The starting design is a helical minibinder of 94 residues, modelled against a HicB family antitoxin from a type II toxin-antitoxin system of Chloroflexota.

Target sequence: MEQTFEATIEKRDKWYIGWVDAVPGAFSQGKTIKEVEENLKEAVQLILESQRELRDKGTGGEIVKRKIQVQV

Starting binder sequence: SAAELILEILALRTDINQIALRIGRLNAKDPKDIKEAKELADEFKEAVEELDELQAALEVESSSPRMVNAMRKTNNTQKEFGEDTIEDFMEAAN

The binder meets the target with its first and third helices. On helix 1, Ala3, Glu4, Ile6, Leu7 and Leu10 lie along a target helix between Ile47 and Leu54. Helix 3 runs from target Leu46, Glu42 and Asn39, across the strand residues Gln29, Ile17 and Trp15, to the loop bearing Lys14. All structures and binding effects here are computed rather than measured.

Problem: Binder Ala70, on helix 3, rests against target Glu42. Is the Ala70Ile mutant predicted to bind more tightly than the starting design?

Solution: No, about as tightly, so the start remains the running best. Isoleucine meets the same glutamate, and its extra carbons find no new partner.

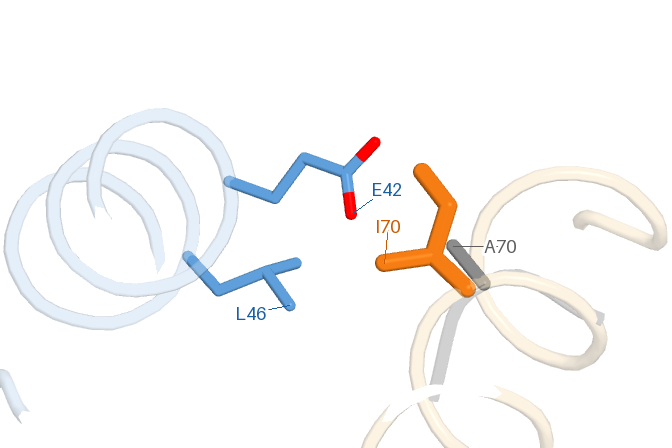
Ala70Ile beside target Glu42 and Leu46, with the old side chain gray, the new one orange and target residues blue. Here and below, any dashes link polar atoms that lie close in one sampled model; the text follows the consensus of the predictions, so the two can differ.

Problem: Consider Phe81Gln, which replaces a helix 3 ring lying against target Trp15, Ile17 and Gln29. Does it raise, lower or preserve binding?

Solution: It lowers predicted binding. Glutamine keeps Trp15 and Gln29 but loses Ile17. Elsewhere, binder Gln78 gains target Gln29, while binder Thr74 leaves target Asn39. A polar amide probably covers this largely hydrophobic patch less well than a ring.

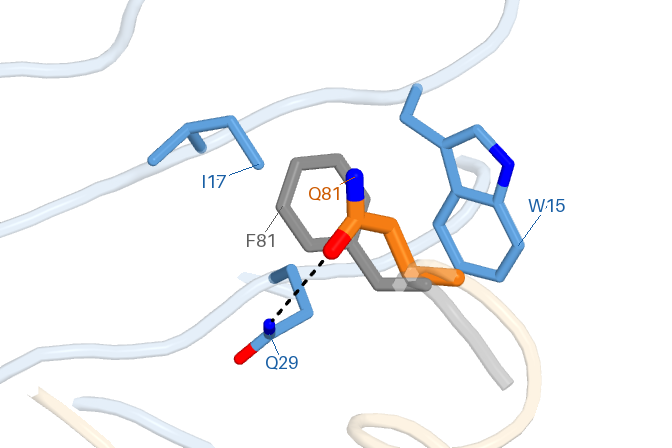
Phe81Gln with target Trp15, Ile17 and Gln29.

Problem: Binder Glu4, early in helix 1, touches target Leu54. What's the verdict on Glu4Leu?

Solution: Neutral, with predicted binding essentially unchanged. Leucine only grazes target Leu54 and Thr59, so it probably buries too little surface to help.

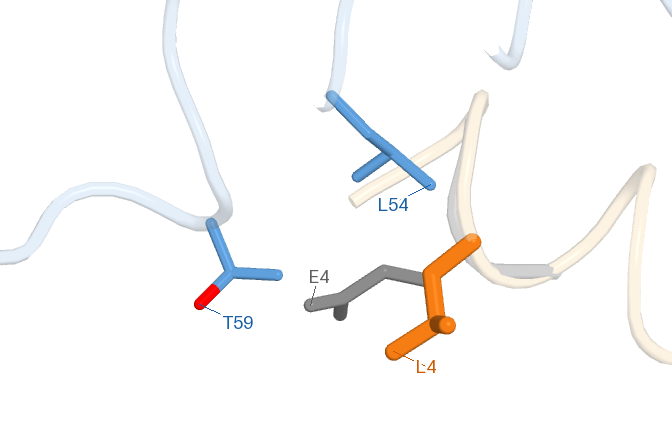
Glu4Leu with target Leu54 and Thr59.

Problem: Binder Glu80, on helix 3, leans on target Trp15. Does Glu80Val show enhanced affinity over the running best?

Solution: No, predicted affinity is diminished. Valine still touches Trp15, and although binder Thr74 loses target Asn39, the contacts offer no clear explanation. One possibility is that valine, branched at its beta carbon, suits the helix less well.

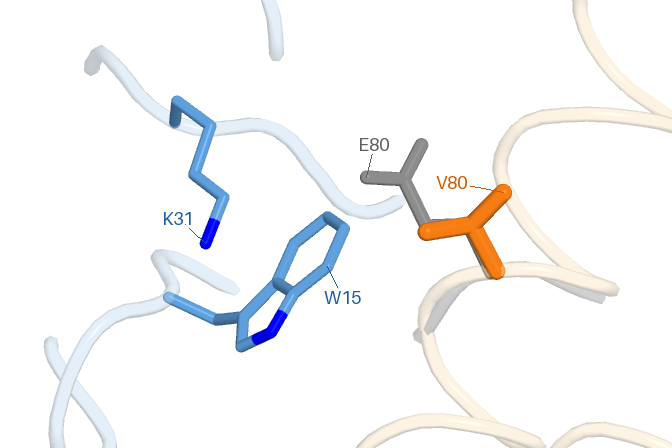
Glu80Val with target Trp15 and Lys31.

Problem: Phe81Ser puts a small hydroxyl side chain where the binder's ring meets target Trp15, Ile17 and Gln29. Is binding diminished?

Solution: Yes, modelled binding is diminished. Serine touches Trp15 and hydrogen bonds to Gln29, but does not reach Ile17. The new bond apparently cannot repay the loss of the ring's broad nonpolar surface.

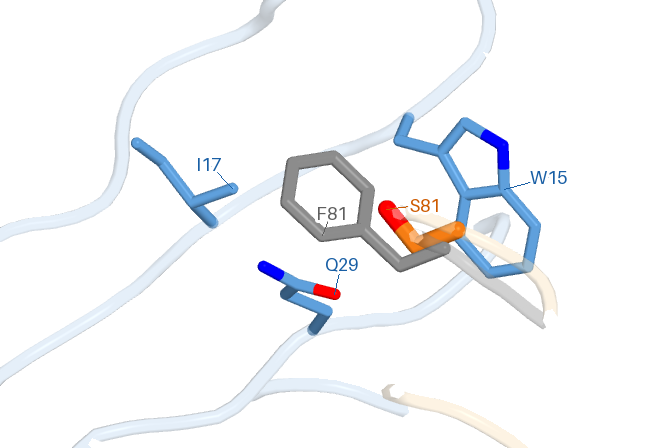
Phe81Ser with target Trp15, Ile17 and Gln29.

Problem: Binder Leu10, within helix 1, sits against target Ile47. Does the Leu10Pro mutant bind more tightly than the running best?

Solution: No, it is predicted to bind less tightly. Proline only brushes target Gly25 and Ile47, and binder Ala3 and Glu4 lose target Ser50 and Leu54, respectively. Proline lacks the backbone amide hydrogen that a helix uses, so it may disturb helix 1 as well as remove packing.

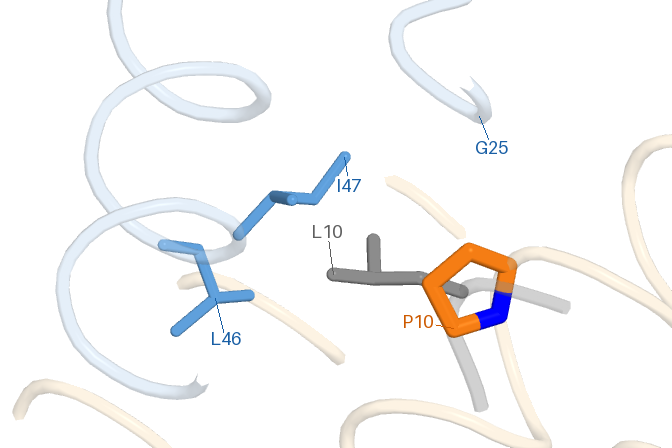
Leu10Pro with target Gly25, Leu46 and Ile47.

Problem: Consider Phe81Ala, which leaves a methyl group in place of the binder ring facing target Trp15, Ile17 and Gln29. Does it raise, lower or preserve binding?

Solution: It lowers computed binding. Alanine retains Trp15 and Gln29 without Ile17, and binder Thr14 loses target Phe27. Glutamine, serine and alanine all give up Ile17, suggesting that the ring's size and reach matter, beyond simply being nonpolar.

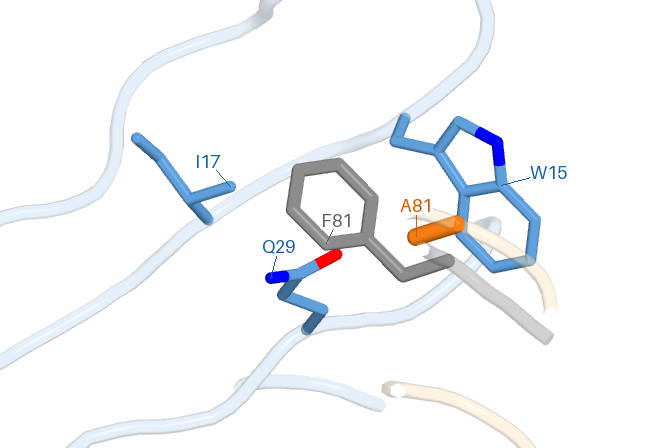
Phe81Ala with target Trp15, Ile17 and Gln29.

Problem: Binder Leu7, on helix 1, contacts target Ser50 and Gln51. What's the verdict on Leu7Thr?

Solution: Neutral, as predicted binding is about the same. Threonine makes only glancing contact with target Ser50 and Leu54. Some packing is lost at binder Ala3, Glu4 and Thr74, while target Glu42 gains a salt bridge to binder Arg13 and a hydrogen bond to Thr74. These shifts may offset one another.

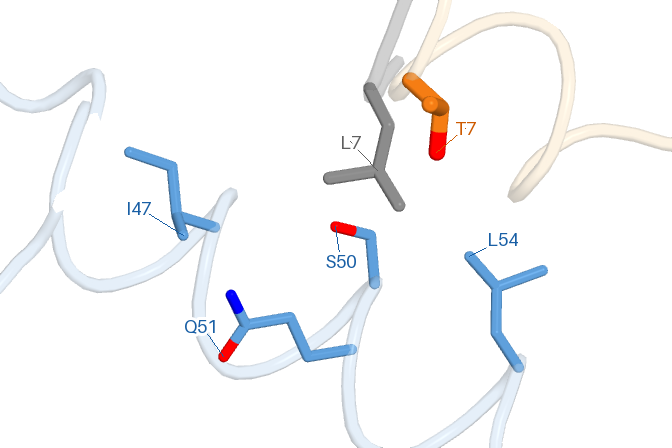
Leu7Thr with target Ile47, Ser50, Gln51 and Leu54.

Problem: Leu10Phe places an aromatic ring where the binder's leucine touches target Ile47. Does this mutant show enhanced affinity over the running best?

Solution: Yes, predicted affinity is greatly enhanced, and Leu10Phe is carried forward in the new running best. The ring contacts target Ala43 and Leu46 as well as Ile47. Binder Leu7 also gains Ile47, and binder Gln78 meets target Gln29. Phenylalanine probably fills a hydrophobic stretch of the target helix that leucine only partly covers, with the small Ala43 leaving it room.

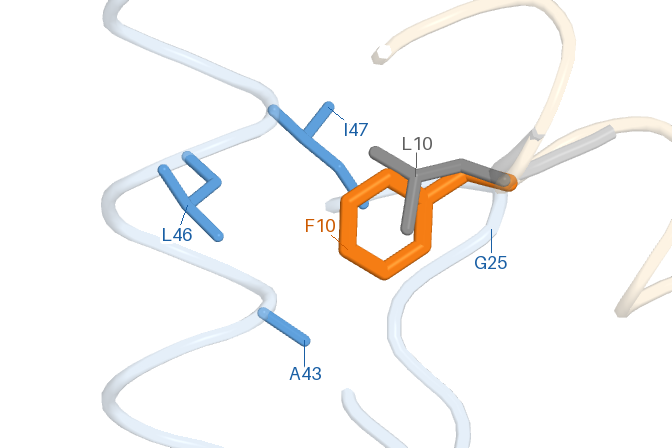
Leu10Phe with target Gly25, Ala43, Leu46 and Ile47.

Problem: Binder Ala3, near the tip of helix 1, meets target Ser50, Glu53 and Leu54. Is binding diminished in the Ala3Tyr mutant?

Solution: No, predicted binding holds about level. Tyrosine keeps those partners and adds target Glu49, while binder Ile6 reaches target Leu46. Covering more of this mostly polar surface seems to bring little reward, and alanine stays.

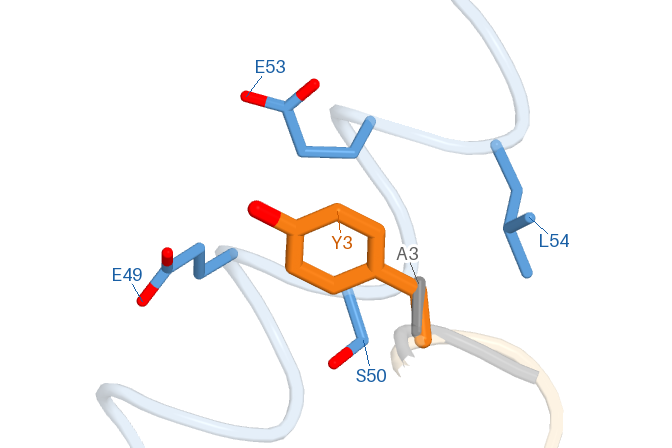
Ala3Tyr with target Glu49, Ser50, Glu53 and Leu54.

Problem: Binder Leu7 now lies against target Ile47, Ser50 and Gln51. Does the Leu7Asp mutant bind more tightly than the running best?

Solution: No, far less tightly in the prediction. Aspartate trades those partners for target Leu54, which binder Glu4 loses. Since threonine is tolerated here in the earlier background, smaller size alone is an unlikely cause. More probably, a carboxylate is costly to strip of water beside hydrophobic Ile47 and Leu54.

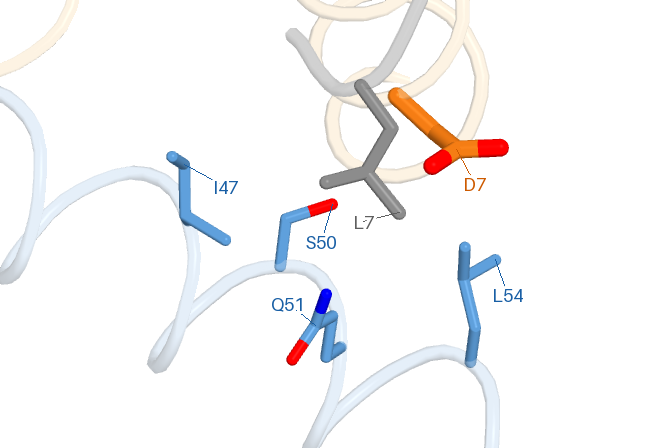
Leu7Asp with target Ile47, Ser50, Gln51 and Leu54.

Problem: Consider Asp84Pro, on helix 3, where the binder's aspartate forms a salt bridge with target Lys14 and a hydrogen bond to target Trp15. Does it raise, lower or preserve binding?

Solution: It lowers predicted binding sharply. Proline makes no lasting contact with the target, so both polar links disappear. It may also distort the helix, and this mutant cannot separate the two costs.

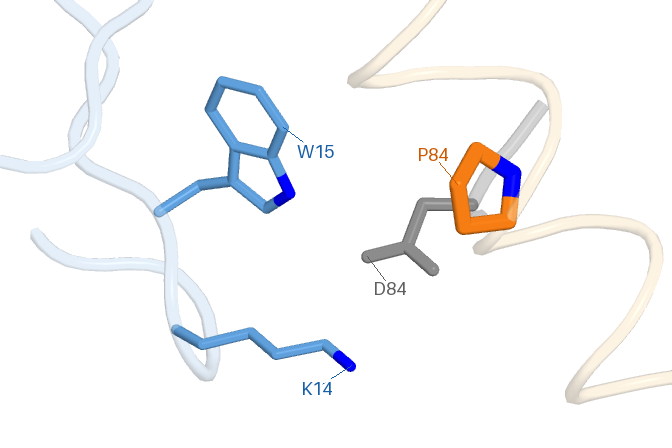
Asp84Pro with target Lys14 and Trp15.

Problem: With Phe10 in the binder, Ala70 only skims target Glu42. What's the verdict on Ala70Ile in this setting?

Solution: Neutral again, with computed binding much the same. Isoleucine sits more fully against Glu42, but a hydrocarbon probably gains little from a charged neighbour.

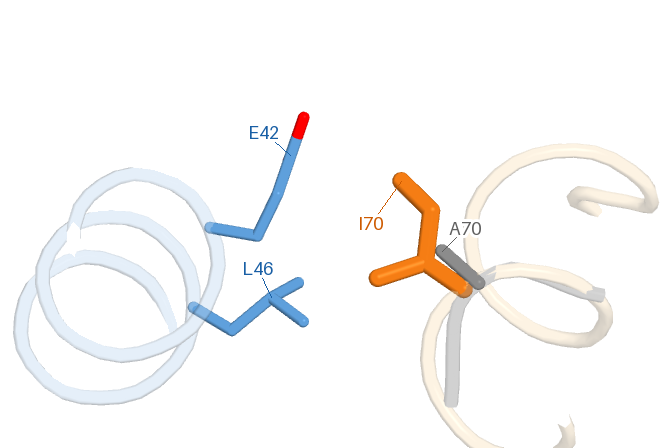
Ala70Ile with target Glu42 and Leu46.

Problem: Glu4Asp shortens the acidic binder side chain that touches target Leu54. Does the mutant show enhanced affinity over the running best?

Solution: No, predicted affinity is comparable. Aspartate keeps the Leu54 contact. Together with the leucine result, this suggests that neither length nor charge matters much at position 4.

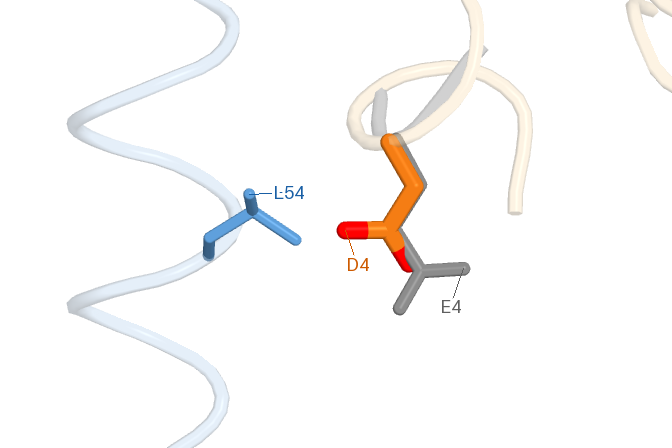
Glu4Asp with target Leu54.

Problem: Binder Thr74, on helix 3, rests on target Asn39. Is binding diminished in the Thr74Leu mutant?

Solution: No, predicted binding is enhanced, and Thr74Leu joins Leu10Phe in the running best. Leucine keeps Asn39 and extends to target Glu42 and Ala43. Binder Ile6 gains target Leu46, and binder Arg13 hydrogen bonds to the backbone of target Phe27. Because Phe10 also touches Ala43, leucine may extend a hydrophobic cluster across both binder helices. Its stronger preference for helices could help too.

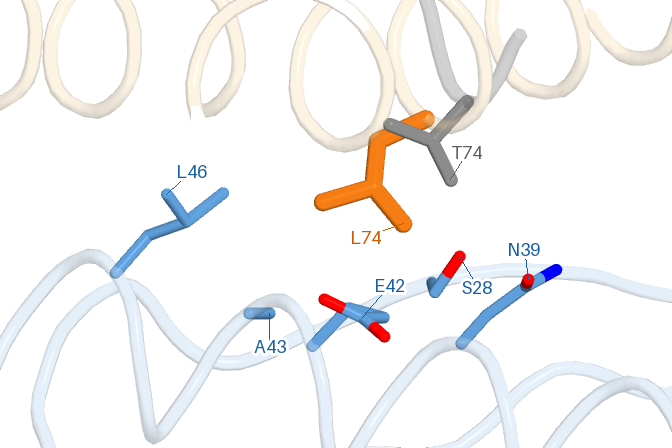
Thr74Leu with target Ser28, Asn39, Glu42, Ala43 and Leu46.

Problem: Binder Thr77, a turn further along helix 3, contacts target Gln29. Does the Thr77Ile mutant bind more tightly than the running best?

Solution: No, it is expected to bind about as tightly. Isoleucine touches target Trp15 instead, while binder Asn17 hydrogen bonds to Gln29. The exchange of partners appears roughly even.

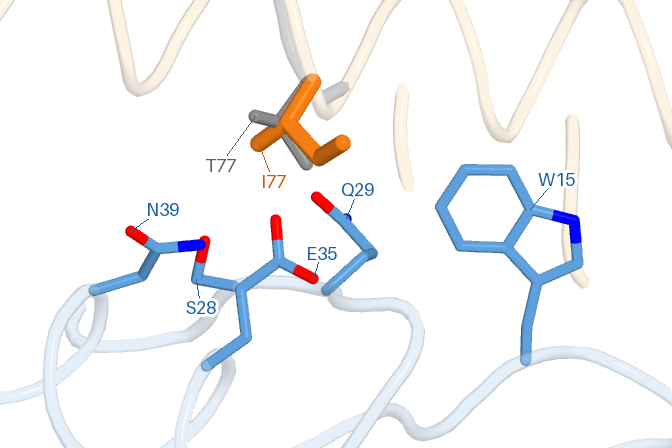
Thr77Ile with target Trp15, Ser28, Gln29, Glu35 and Asn39.

Problem: Consider Leu7Ala, which trims the binder side chain facing target Ile47, Ser50 and Gln51. Does it raise, lower or preserve binding?

Solution: It preserves predicted binding. Alanine just grazes target Ser50 and Leu54, and the backbone of binder Ala3 gains a hydrogen bond to Ser50. Leucine's bulk seems dispensable, which supports charge as the likely trouble with aspartate.

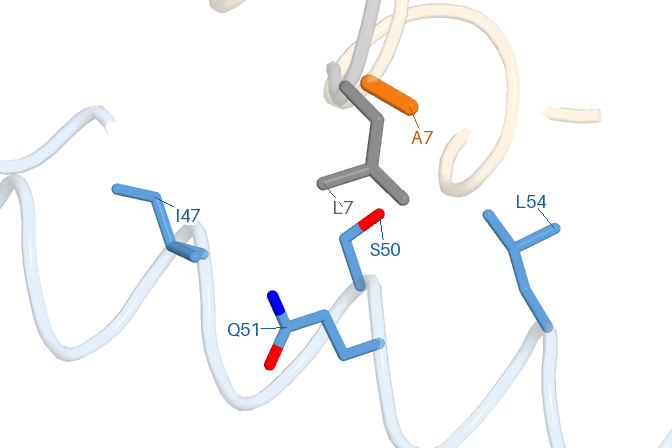
Leu7Ala with target Ile47, Ser50, Gln51 and Leu54.

Problem: Binder Gln78, on helix 3, lies against target strand residues Phe27 and Gln29. What's the verdict on Gln78Val?

Solution: Neutral, with little change in modelled binding. Valine keeps Gln29 and loses Phe27, while binder Asn17 gains a hydrogen bond to Gln29. The lost contact may be minor or compensated.

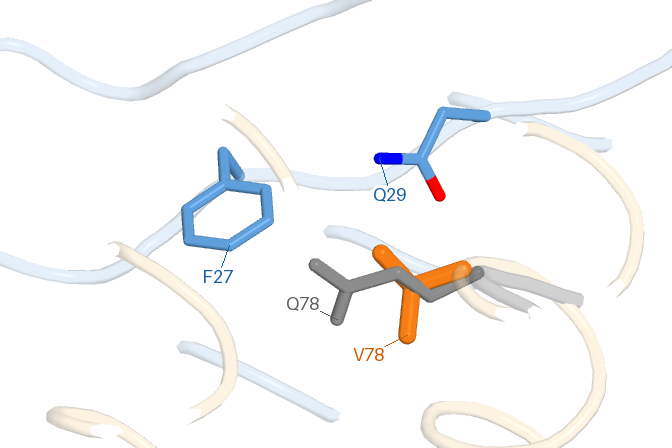
Gln78Val with target Phe27 and Gln29.

Problem: Binder Met67, on helix 3, touches target Leu46. Does Met67Gln show enhanced affinity over the running best?

Solution: No, computed affinity is comparable, and methionine stays. Glutamine also reaches Leu46, probably because its similar length lets it supply much the same contact despite its polar tip.

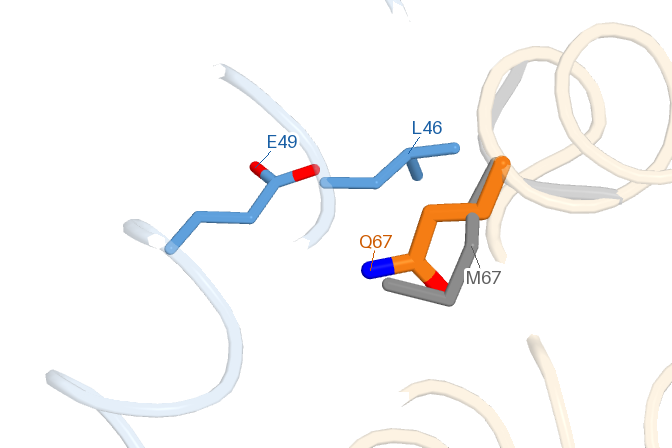
Met67Gln with target Leu46 and Glu49.

The best design overall carries Leu10Phe and Thr74Leu. It is predicted to bind far better than the start, and its interface is modelled with confidence.

Final binder sequence: SAAELILEIFALRTDINQIALRIGRLNAKDPKDIKEAKELADEFKEAVEELDELQAALEVESSSPRMVNAMRKLNNTQKEFGEDTIEDFMEAAN

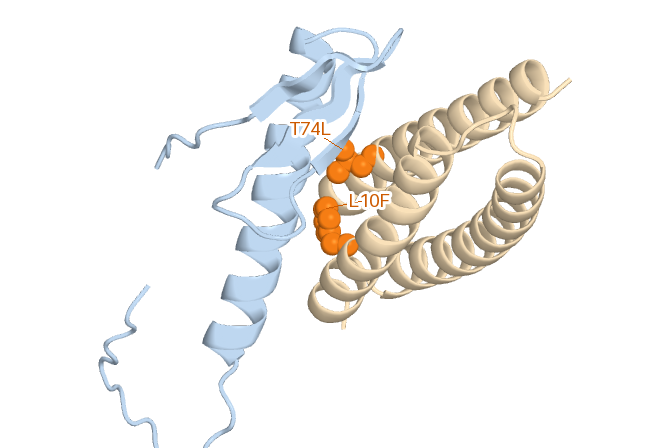
The whole final complex, with the target pale blue, the binder pale orange, and the Phe10 and Leu74 side chains as orange spheres.

Against this target, the predictions favor large hydrophobic side chains on two patches. On the target helix, phenylalanine at binder position 10 covers Ala43, Leu46 and Ile47, while leucine at 74 spans Asn39, Glu42 and Ala43. On the target strands, phenylalanine at binder position 81 covers Trp15, Ile17 and Gln29, and is preferred to the smaller or polar replacements tried. Nearby, the predictions favor keeping binder Asp84, which pairs with target Lys14 and Trp15, and glutamate over valine at 80, though each rests on a single comparison.

Binder positions 3, 4, 67, 70, 77 and 78 tolerate the substitutions tried without predicted gain, so added bulk or contact is not enough in itself. Position 7 accepts uncharged side chains of several sizes. The predictions favor avoiding aspartate there, and keeping proline out of the contacting helices at positions 10 and 84.